Mutating a nanobody against Ribonuclease P protein component 4

The surface of Ribonuclease P protein component 4 covered by this nanobody comprised beta strands bearing aliphatic and aromatic side chains, a neighboring helix rich in charged residues, and nearby loops. All three of the binder's complementarity-determining regions (CDRs) reached it. The structures and outcomes described here were computed rather than measured, and real binding may differ.

Target sequence: MIHRNQDPKLQQIARERIDILFREAKLNPEYANRYVFLARKIAMKLNVKIPKEYKMRYCHNCYKYFTSKNVSIRTNAKTKAVEYRCKACGHANRYGYAREKV

Starting nanobody: QVQLVESGGGLVQAGGSLRLSCAASGSISLIFEWGWYRQAPGKQRELVAVIGEVGITDYADSVEGRSTISSDNAKNTVYLQLSSLKPEDTAVYYCNALDLKDDDDPSLYEYWGQGTQVTVSS

Computed backbone of the complex, before any changes:
């Protein structure tokens, strides 16, 4: 156990399981919140990150999976950010625009 | 590297409709959001509509109720339908895409099209 969160083989299995969970969440809305919970638990245990494409699919405060009915979007071209606001808890996931890097 | 090409602009009569299309080519990884913006002569560019993940949309007040944004991400294409056209809809319409390329950073890469002129005659 001491080195489980640093084992590349276990971490790769964890990433594969996370992929499966988010595929199933998309297909099965009634179970989606449970799948987000399981994915987060796996990620913490094995010290892997959840990819951004999956993280954008749920609220970062209450962890509810987003549907077209439970989230609103606001794109602010002035501040160069997009906000996904969760209707359940009021938290907004915020995504900034990339800047040029040297 | 990424190119956005708009089409469907031109001269339209007031009360008519327009349908704009925009296709992306190049090294697109994941479209986080599509947008349509417009800029009338002497005015600042303004947001018209956006469509994001799960098909969630937002519209500017000036087009609410008479516009529809939709996307076909298999074709890397976004559409804007605007009806009940008014002379104040005359503008250059720009396609915008936010591409999510970096798994380690919450970064959105912004791309703009060249624009397509829409002119609404009275």
């Amino acid at each position: 156990m001491i080195h489980r969160n640093q084992d590349p083989k276990l971490q790769q299995i964890a990433r594969e399981r996370i992929d499966i969970l988010f595929r199933e969440a998309k297909l099965n809305p009634e179970y989606a919140n449970r799948y987000v919970f399981l994915a987060r638990k796996i990620a913490m245990k094995l010290n892997v990150k959840i990819p951004k494409e999956y993280k954008m699919r749920y609220c970062h405060n209450c962890y509810k999976y987003f549907t077209s009915k439970n989230v609103s979007i606001r794109t602010n071209a002035k501040t160069k950010a997009v906000e996904y606001r969760c209707k359940a808890c009021g938290h907004a996931n915020r995504y900034g625009y990339a800047r040029e890097k040297v | 590297q990424v190119q956005l090409v708009e089409s469907g602009g031109g001269l339209v009569q007031a009360g008519g409709s327009l349908r704009l299309s925009c296709a992306a080519s190049g090294s697109i990884s994941l479209i986080f959001e599509w947008g349509w913006y417009r800029q009338a002569p002497g005015k600042q560019r303004e947001l018209v509509a956006v469509i994001g993940e799960v098909g969630i949309t937002d519209y500017a007040d000036s087009v609410e109720g008479r516009s529809t944004i939709s996307s076909d991400n298999a074709k890397n294409t976004v559409y804007l339908q605007l009806s009940s056209l008014k002379p104040e809809d005359t503008a250059v319409y720009y396609c915008n895409a936010l591409d999510l390329k970096d798994d380690d950073d919450p970064s959105l890469y912004e791309y703009w099209g060249q624009g397509t002129q829409v002119t609404v005659s009275s």

Numbering is sequential along each chain and follows no antibody scheme. All mutations were in the binder, and each design was compared with its parent, the best design up to that point.

When Asp105Gly and Leu108Met were introduced in CDR3, the predicted complex was far weaker. Asp105 had made a backbone hydrogen bond to target Lys52, while Leu108 had rested against target Val82, Tyr95 and Tyr97 and paired its backbone with target Gly96 and Ala98. The mutant could not be placed reliably, leaving its contacts unknown.

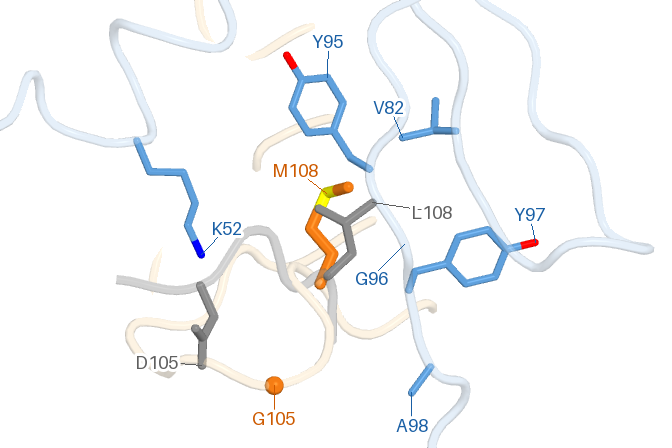
Leu108Met and Asp105Gly, with old side chains gray, new ones orange, and target residues including Lys52, Tyr95 and Tyr97 blue. Only one of the repeated predictions is pictured each time, with dashes for its possible hydrogen bonds; a bond that most other predictions lack is treated as absent in the text.

Against the target, the form with Phe32Trp in CDR1 and Asp58Leu in CDR2 was predicted to perform far worse than the parent. Phe32 had sat among target Met56, Val82, Tyr84 and Tyr95, whereas Asp58 had only grazed the surface. No trustworthy arrangement emerged, perhaps because tryptophan was too large for that hydrophobic site.

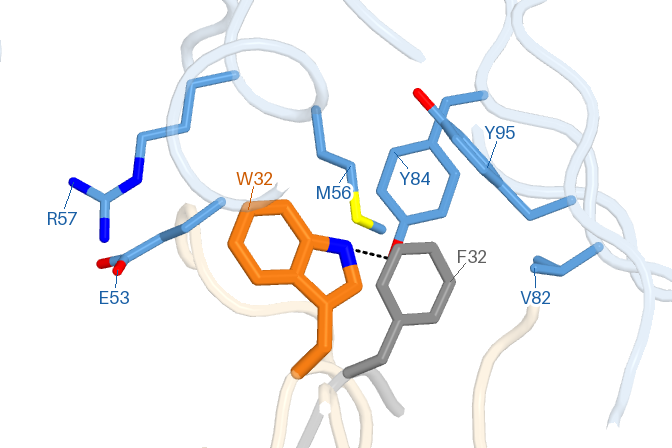
Phe32Trp with target Met56, Val82, Tyr84 and Tyr95.

Asp58Trp and CDR3's Pro106Tyr made the nanobody bind far worse in the model. Trp58 stayed marginal, and Tyr106 gained contact and a backbone hydrogen bond with target Lys52. Other CDR3 bonds formed too, but binder Leu108 lost its pairing with target Gly96 and packing around target Thr75 loosened, which may have outweighed the gains.

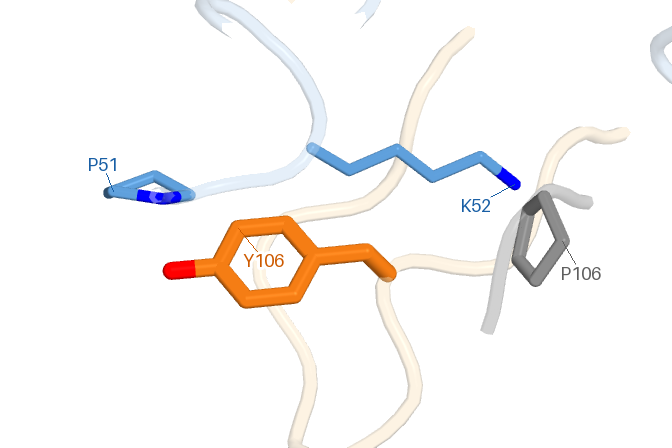
Pro106Tyr near target Pro51 and Lys52, with the old binder laid onto the new pose.

For the Phe32Arg and Glu33Lys variant, predicted affinity declined sharply. Arg32 still met target Met56 but gave up the aromatic contacts and lay near target Arg57, while Lys33 lost the glutamate's hydrogen bond to target Thr75. Positive charge probably suited neither the hydrophobic patch nor its arginine neighbor.

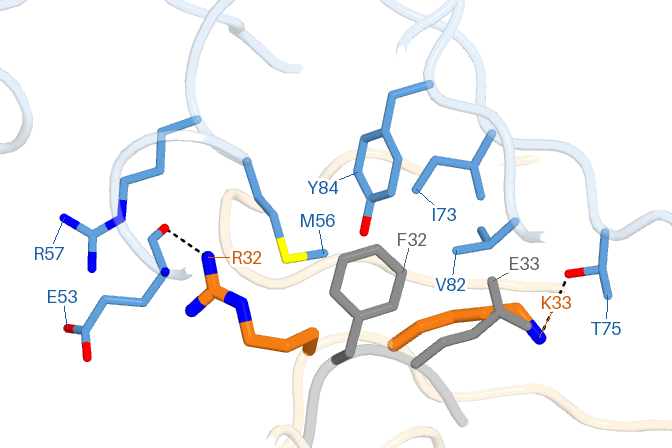
Phe32Arg and Glu33Lys with target Met56, Arg57, Thr75 and Tyr84.

With Val50Ser and Gly52Tyr in CDR2, the modelled complex was much weaker. Ser50 lost the valine's contacts with target Ile73 and Thr75. Tyr52 reached that isoleucine, but the binder shifted and lost hydrogen bonds to target Thr75 and Tyr84, suggesting little room for a ring in place of glycine.

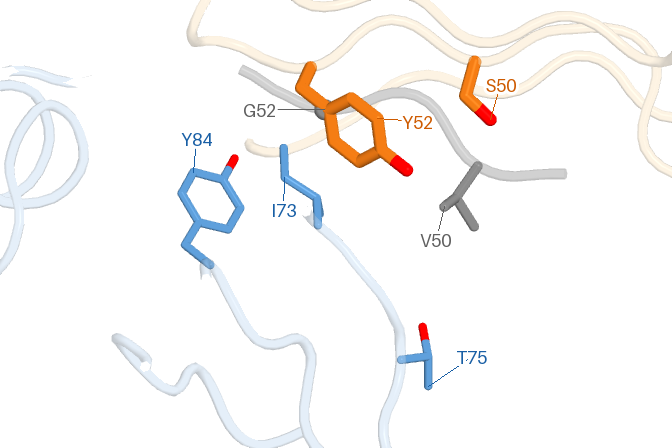
Gly52Tyr and Val50Ser with target Ile73, Thr75 and Tyr84.

The form carrying Leu30Glu and Glu33Val in CDR1 was predicted to perform better than the parent. Val33 traded the hydrogen bond to target Thr75 for nonpolar contact with target Ile73 and Val82, and binder Leu98 also reached that valine. Glu30 put a like charge beside target Glu53, where leucine had rested, so Val33 seemed the likelier source of the gain. Both mutations were carried forward.

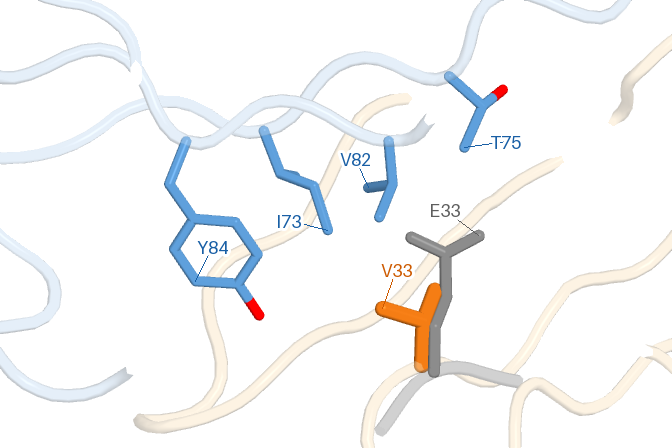
Glu33Val with target Ile73, Thr75, Val82 and Tyr84.

Ile51Thr in CDR2 and Asp105Pro in CDR3 made predicted binding far worse. The old residues had only brushed target Ile73 and Lys52, respectively, and neither replacement held a contact. Such small losses did not explain the result.

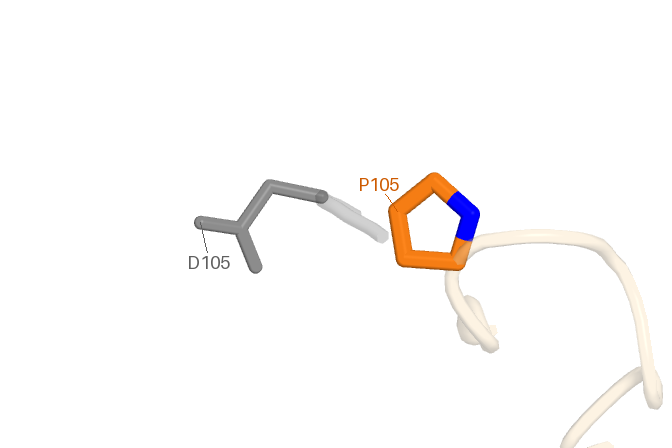
Asp105Pro, with the old binder laid onto the new pose and no target residue near enough to draw.

For the variant with Val54Thr in CDR2 and Tyr109Met in CDR3, computed affinity declined. Thr54 only skimmed target Phe66 and Thr67, whereas valine had leaned on the latter. Met109 kept contact with target Glu100 and added Arg99, so the cost may have come from making binder position 54 more polar.

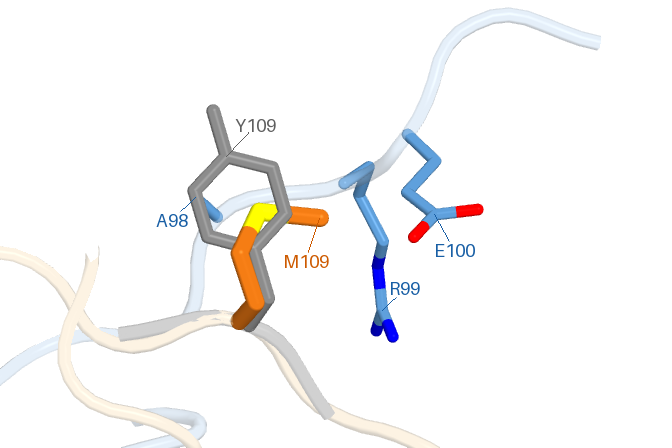
Tyr109Met with target Ala98, Arg99 and Glu100.

When Gly52Lys and CDR3's Glu110Arg were introduced, the predicted complex was far weaker. Gly52 had lain near target Ile73 and Tyr84, and Glu110 had contacted target Tyr97 and paired with the backbone of target Ala98. The mutant had no dependable placement, though crowding or repulsion from this lysine- and arginine-rich surface were plausible causes.

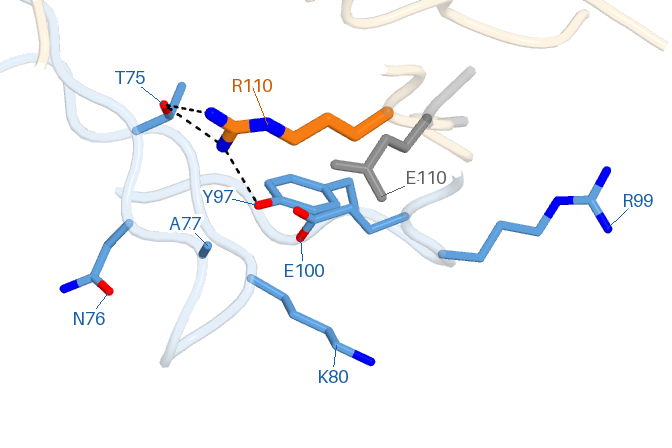
Glu110Arg with target Lys80, Tyr97, Arg99 and Glu100.

Against the target, the form with Leu98Gly and Tyr111Arg in CDR3 was expected to perform far worse than the parent. Arg111 replaced a hydrogen bond to target Glu100 with a salt bridge. However, Gly98 lost the leucine's contacts with target Val82 and Tyr97, and binder Val33 left target Ile73. The new charge pair apparently could not repay the lost hydrophobic packing.

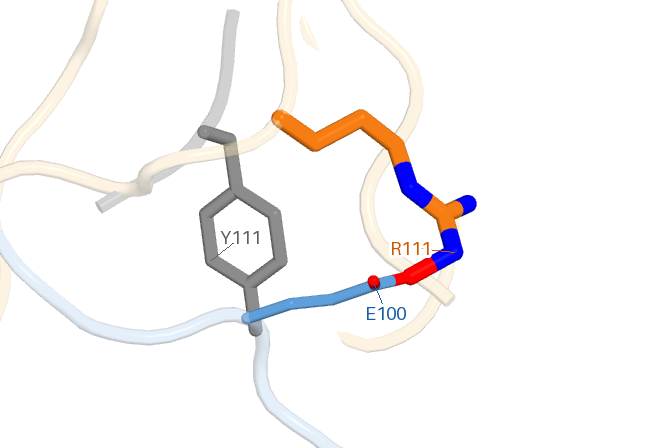
Tyr111Arg beside target Glu100, with the old binder laid onto the new pose.

Pro106Lys and Leu108Thr made the nanobody bind much worse in the model. Lys106 came just within reach of target Lys52, where proline had made no lasting contact. Thr108 hydrogen-bonded to that lysine and stayed with target Tyr97 and Ala98, but lost target Met56 and Tyr95. A small polar side chain probably covered this patch poorly.

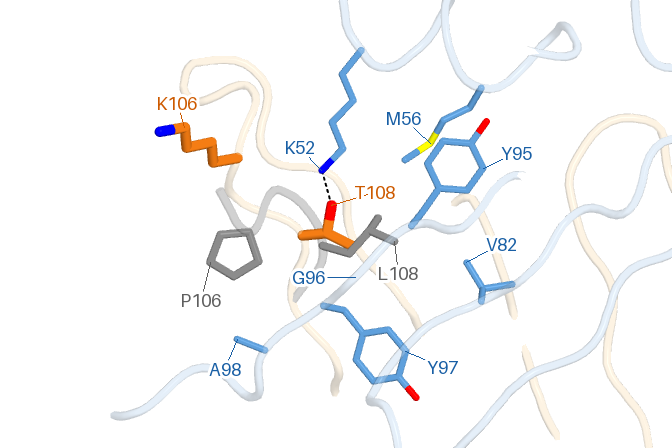
Leu108Thr and Pro106Lys with target Lys52, Met56, Tyr95 and Tyr97.

For the CDR3 variant with Asp104Tyr and Glu110Asn, predicted affinity fell. Binder position 104 made no consistent contact before or after. Asn110 drew away from target Tyr97 and lost the backbone pairing with target Ala98, while binder Tyr109 and Tyr111 released target Glu100, suggesting that the end of the loop had loosened.

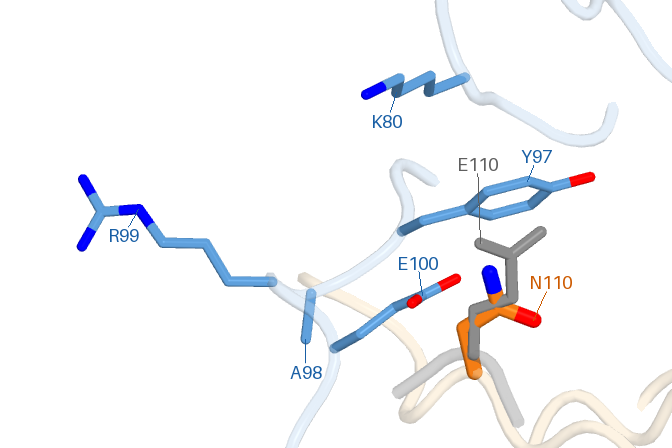
Glu110Asn with target Tyr97, Ala98 and Glu100.

When Leu100Arg and Lys101Gly were introduced in CDR3, the modelled complex was tighter. Arg100 kept the leucine's contacts with target Glu53 and Met56, adding a salt bridge to that glutamate and a backbone hydrogen bond to target Lys52. Its long, charge-tipped side chain seemed well suited to the helix. Gly101 hardly met the target but may have let the loop settle: binder Asp102 and Asp103 now bonded to target Lys52, and Asp102 formed a salt bridge with target Lys101. This design became the parent.

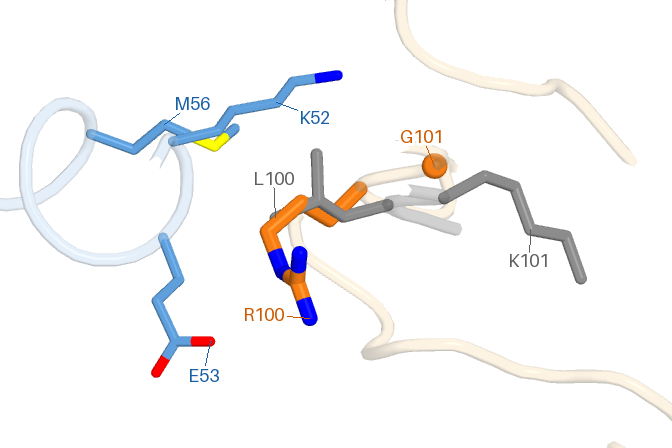
Leu100Arg and Lys101Gly with target Lys52, Glu53 and Met56.

The Asp58Thr and Tyr111Gln form was predicted to perform worse than the parent. Thr58 turned a glancing contact into a hydrogen bond to the backbone of target Ile73, and Gln111 lay against target Glu100 as tyrosine had. These contacts left the decline unexplained.

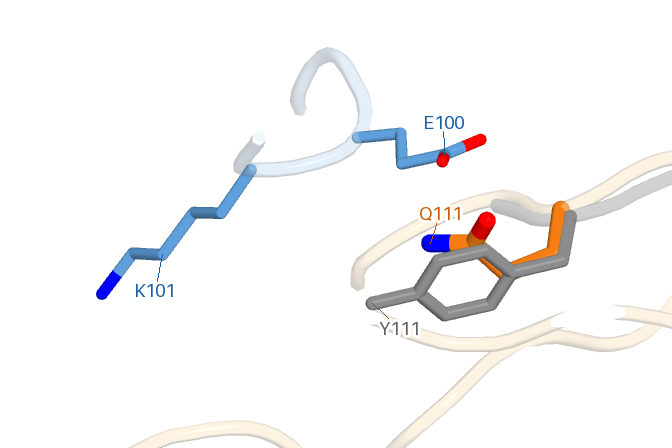
Tyr111Gln with target Glu100 and Lys101.

Ile56Pro in CDR2 and Asp103Glu in CDR3 made the nanobody a better predicted binder. Pro56 preserved the isoleucine's contacts with target Val71, Ser72, Ile73 and Tyr84. Glu103 kept the hydrogen bond to the backbone of target Lys52 and also settled against target Pro51 and Lys52. Glutamate's longer reach, a stiffer CDR2, or both may have helped, and both mutations were kept.

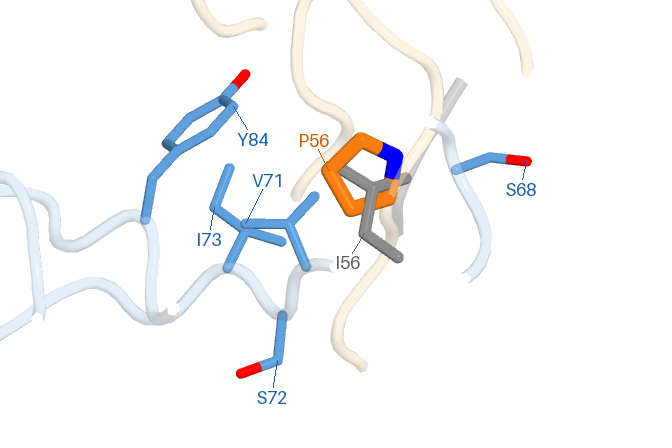
Ile56Pro with target Val71, Ser72, Ile73 and Tyr84.

For the Gly101Ile and Leu108Ile variant, computed affinity dropped steeply. Ile101 found no stable partner. Ile108 added contacts with target Met56 and Tyr97 but lost the backbone pairing with target Gly96, and binder Arg100 and Glu103 lost their hydrogen bonds to target Lys52. Beta-branched side chains restrict the backbone, so either might have distorted the loop.

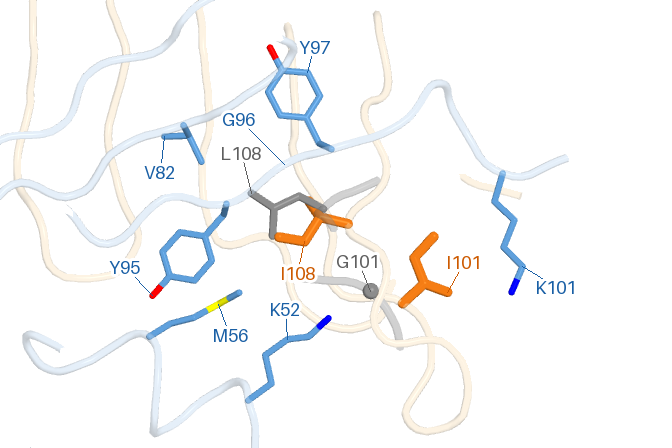
Leu108Ile and Gly101Ile with target Lys52, Met56, Gly96 and Tyr97.

With Val54Met and Tyr109Ile introduced, the predicted complex was tighter. Met54 retained the backbone pairing with target Ser68 and extended to target Arg57, Tyr65 and Phe66, plausibly filling space that valine could not reach. Ile109 contacted target Glu100 instead of Ala98, while binder Leu108 gained target Tyr97 and the binder's framework Trp112 met target Arg99. The pair was carried forward.

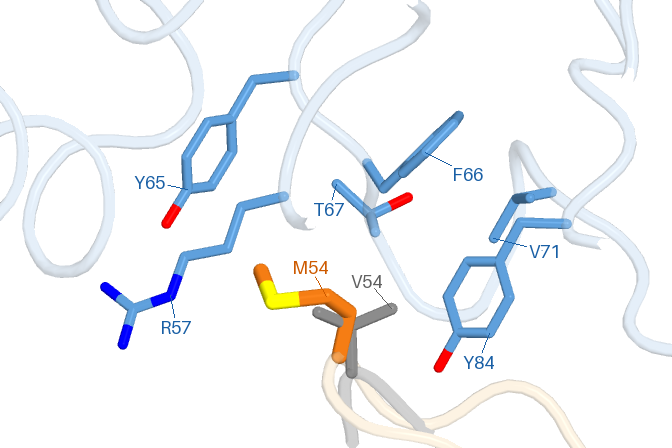
Val54Met with target Arg57, Tyr65 and Phe66.

Against the target, the Gly52Arg and Leu108Phe form was expected to perform far worse than the parent. Gly52 had sat close to target Ile73 and Tyr84, and Leu108 against target Tyr95 and Tyr97. No reliable complex was obtained. As with tyrosine and lysine earlier, arginine may have been too bulky for binder position 52.

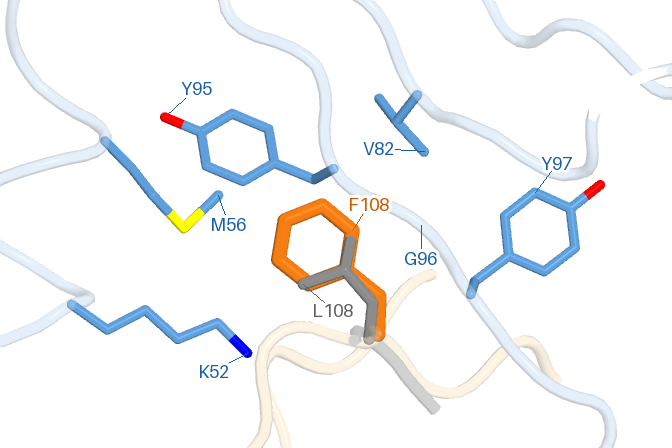
Leu108Phe with target Met56, Val82, Tyr95 and Tyr97.

Phe32Met together with Leu108Phe made predicted binding worse. Phe108 kept the leucine's contacts and backbone pairing and added target Met56 and Val82. Met32 still touched target Met56 and gained a backbone hydrogen bond to target Tyr84, but no longer nestled against target Tyr84 and Tyr95, a plausible cost of removing the ring. Because Phe108 was accommodated here, Gly52Arg seemed the likelier reason the preceding design could not be placed.

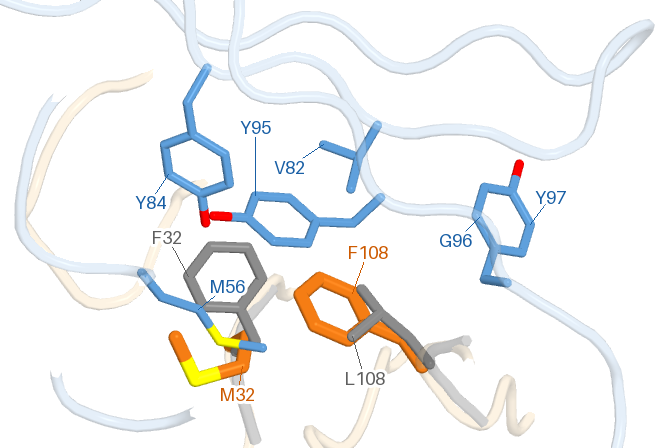
Leu108Phe and Phe32Met with target Met56, Val82, Tyr84 and Tyr95.

The best design overall combined Leu30Glu, Glu33Val, Val54Met, Ile56Pro, Leu100Arg, Lys101Gly, Asp103Glu and Tyr109Ile. It was predicted to bind far better than the starting nanobody, with a confidently modelled interface.

Final nanobody: QVQLVESGGGLVQAGGSLRLSCAASGSISEIFVWGWYRQAPGKQRELVAVIGEMGPTDYADSVEGRSTISSDNAKNTVYLQLSSLKPEDTAVYYCNALDRGDEDDPSLIEYWGQGTQVTVSS

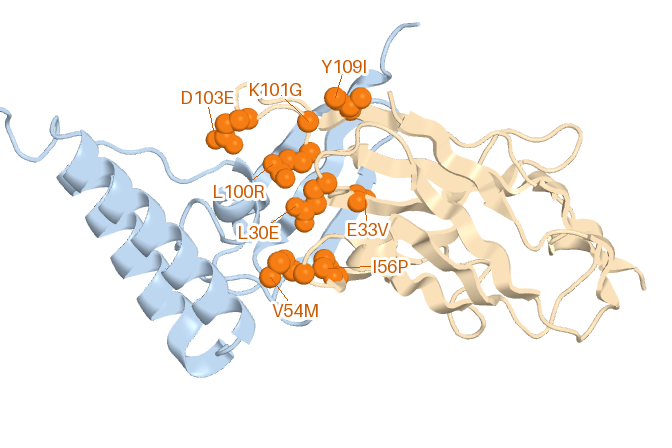
The whole final complex, with the target pale blue, the binder pale orange, and side chains that differ from the start as orange spheres.

Because mutations came in pairs, the preferences at single positions remain inferences. The predictions favored a hydrophobic center on the binder: aromatic Phe32 against target Met56, Tyr84 and Tyr95, with nonpolar Val33, Val50, Pro56, Leu98 and Leu108 over the strands and a long, flexible Met54 reaching target Tyr65 and Phe66. Around it they favored polar anchors, with binder Arg100 opposite target Glu53, a small Gly101 beside it, and Glu103 at the backbone of target Lys52. Binder Leu108 and Glu110 supplied backbone pairing along the target strand holding Gly96 and Ala98, and binder Tyr111 met target Glu100.

The predictions disfavored designs that put bulk at binder Gly52, brought positive charge to binder positions 32 and 33, stripped the nonpolar side chain from Val50 or Leu98, or replaced Phe32, Asp58, Asp105, Pro106, Leu108, Glu110 or Tyr111. Added contacts alone were not enough, and the favored designs made theirs while preserving the hydrophobic center and the backbone pairing.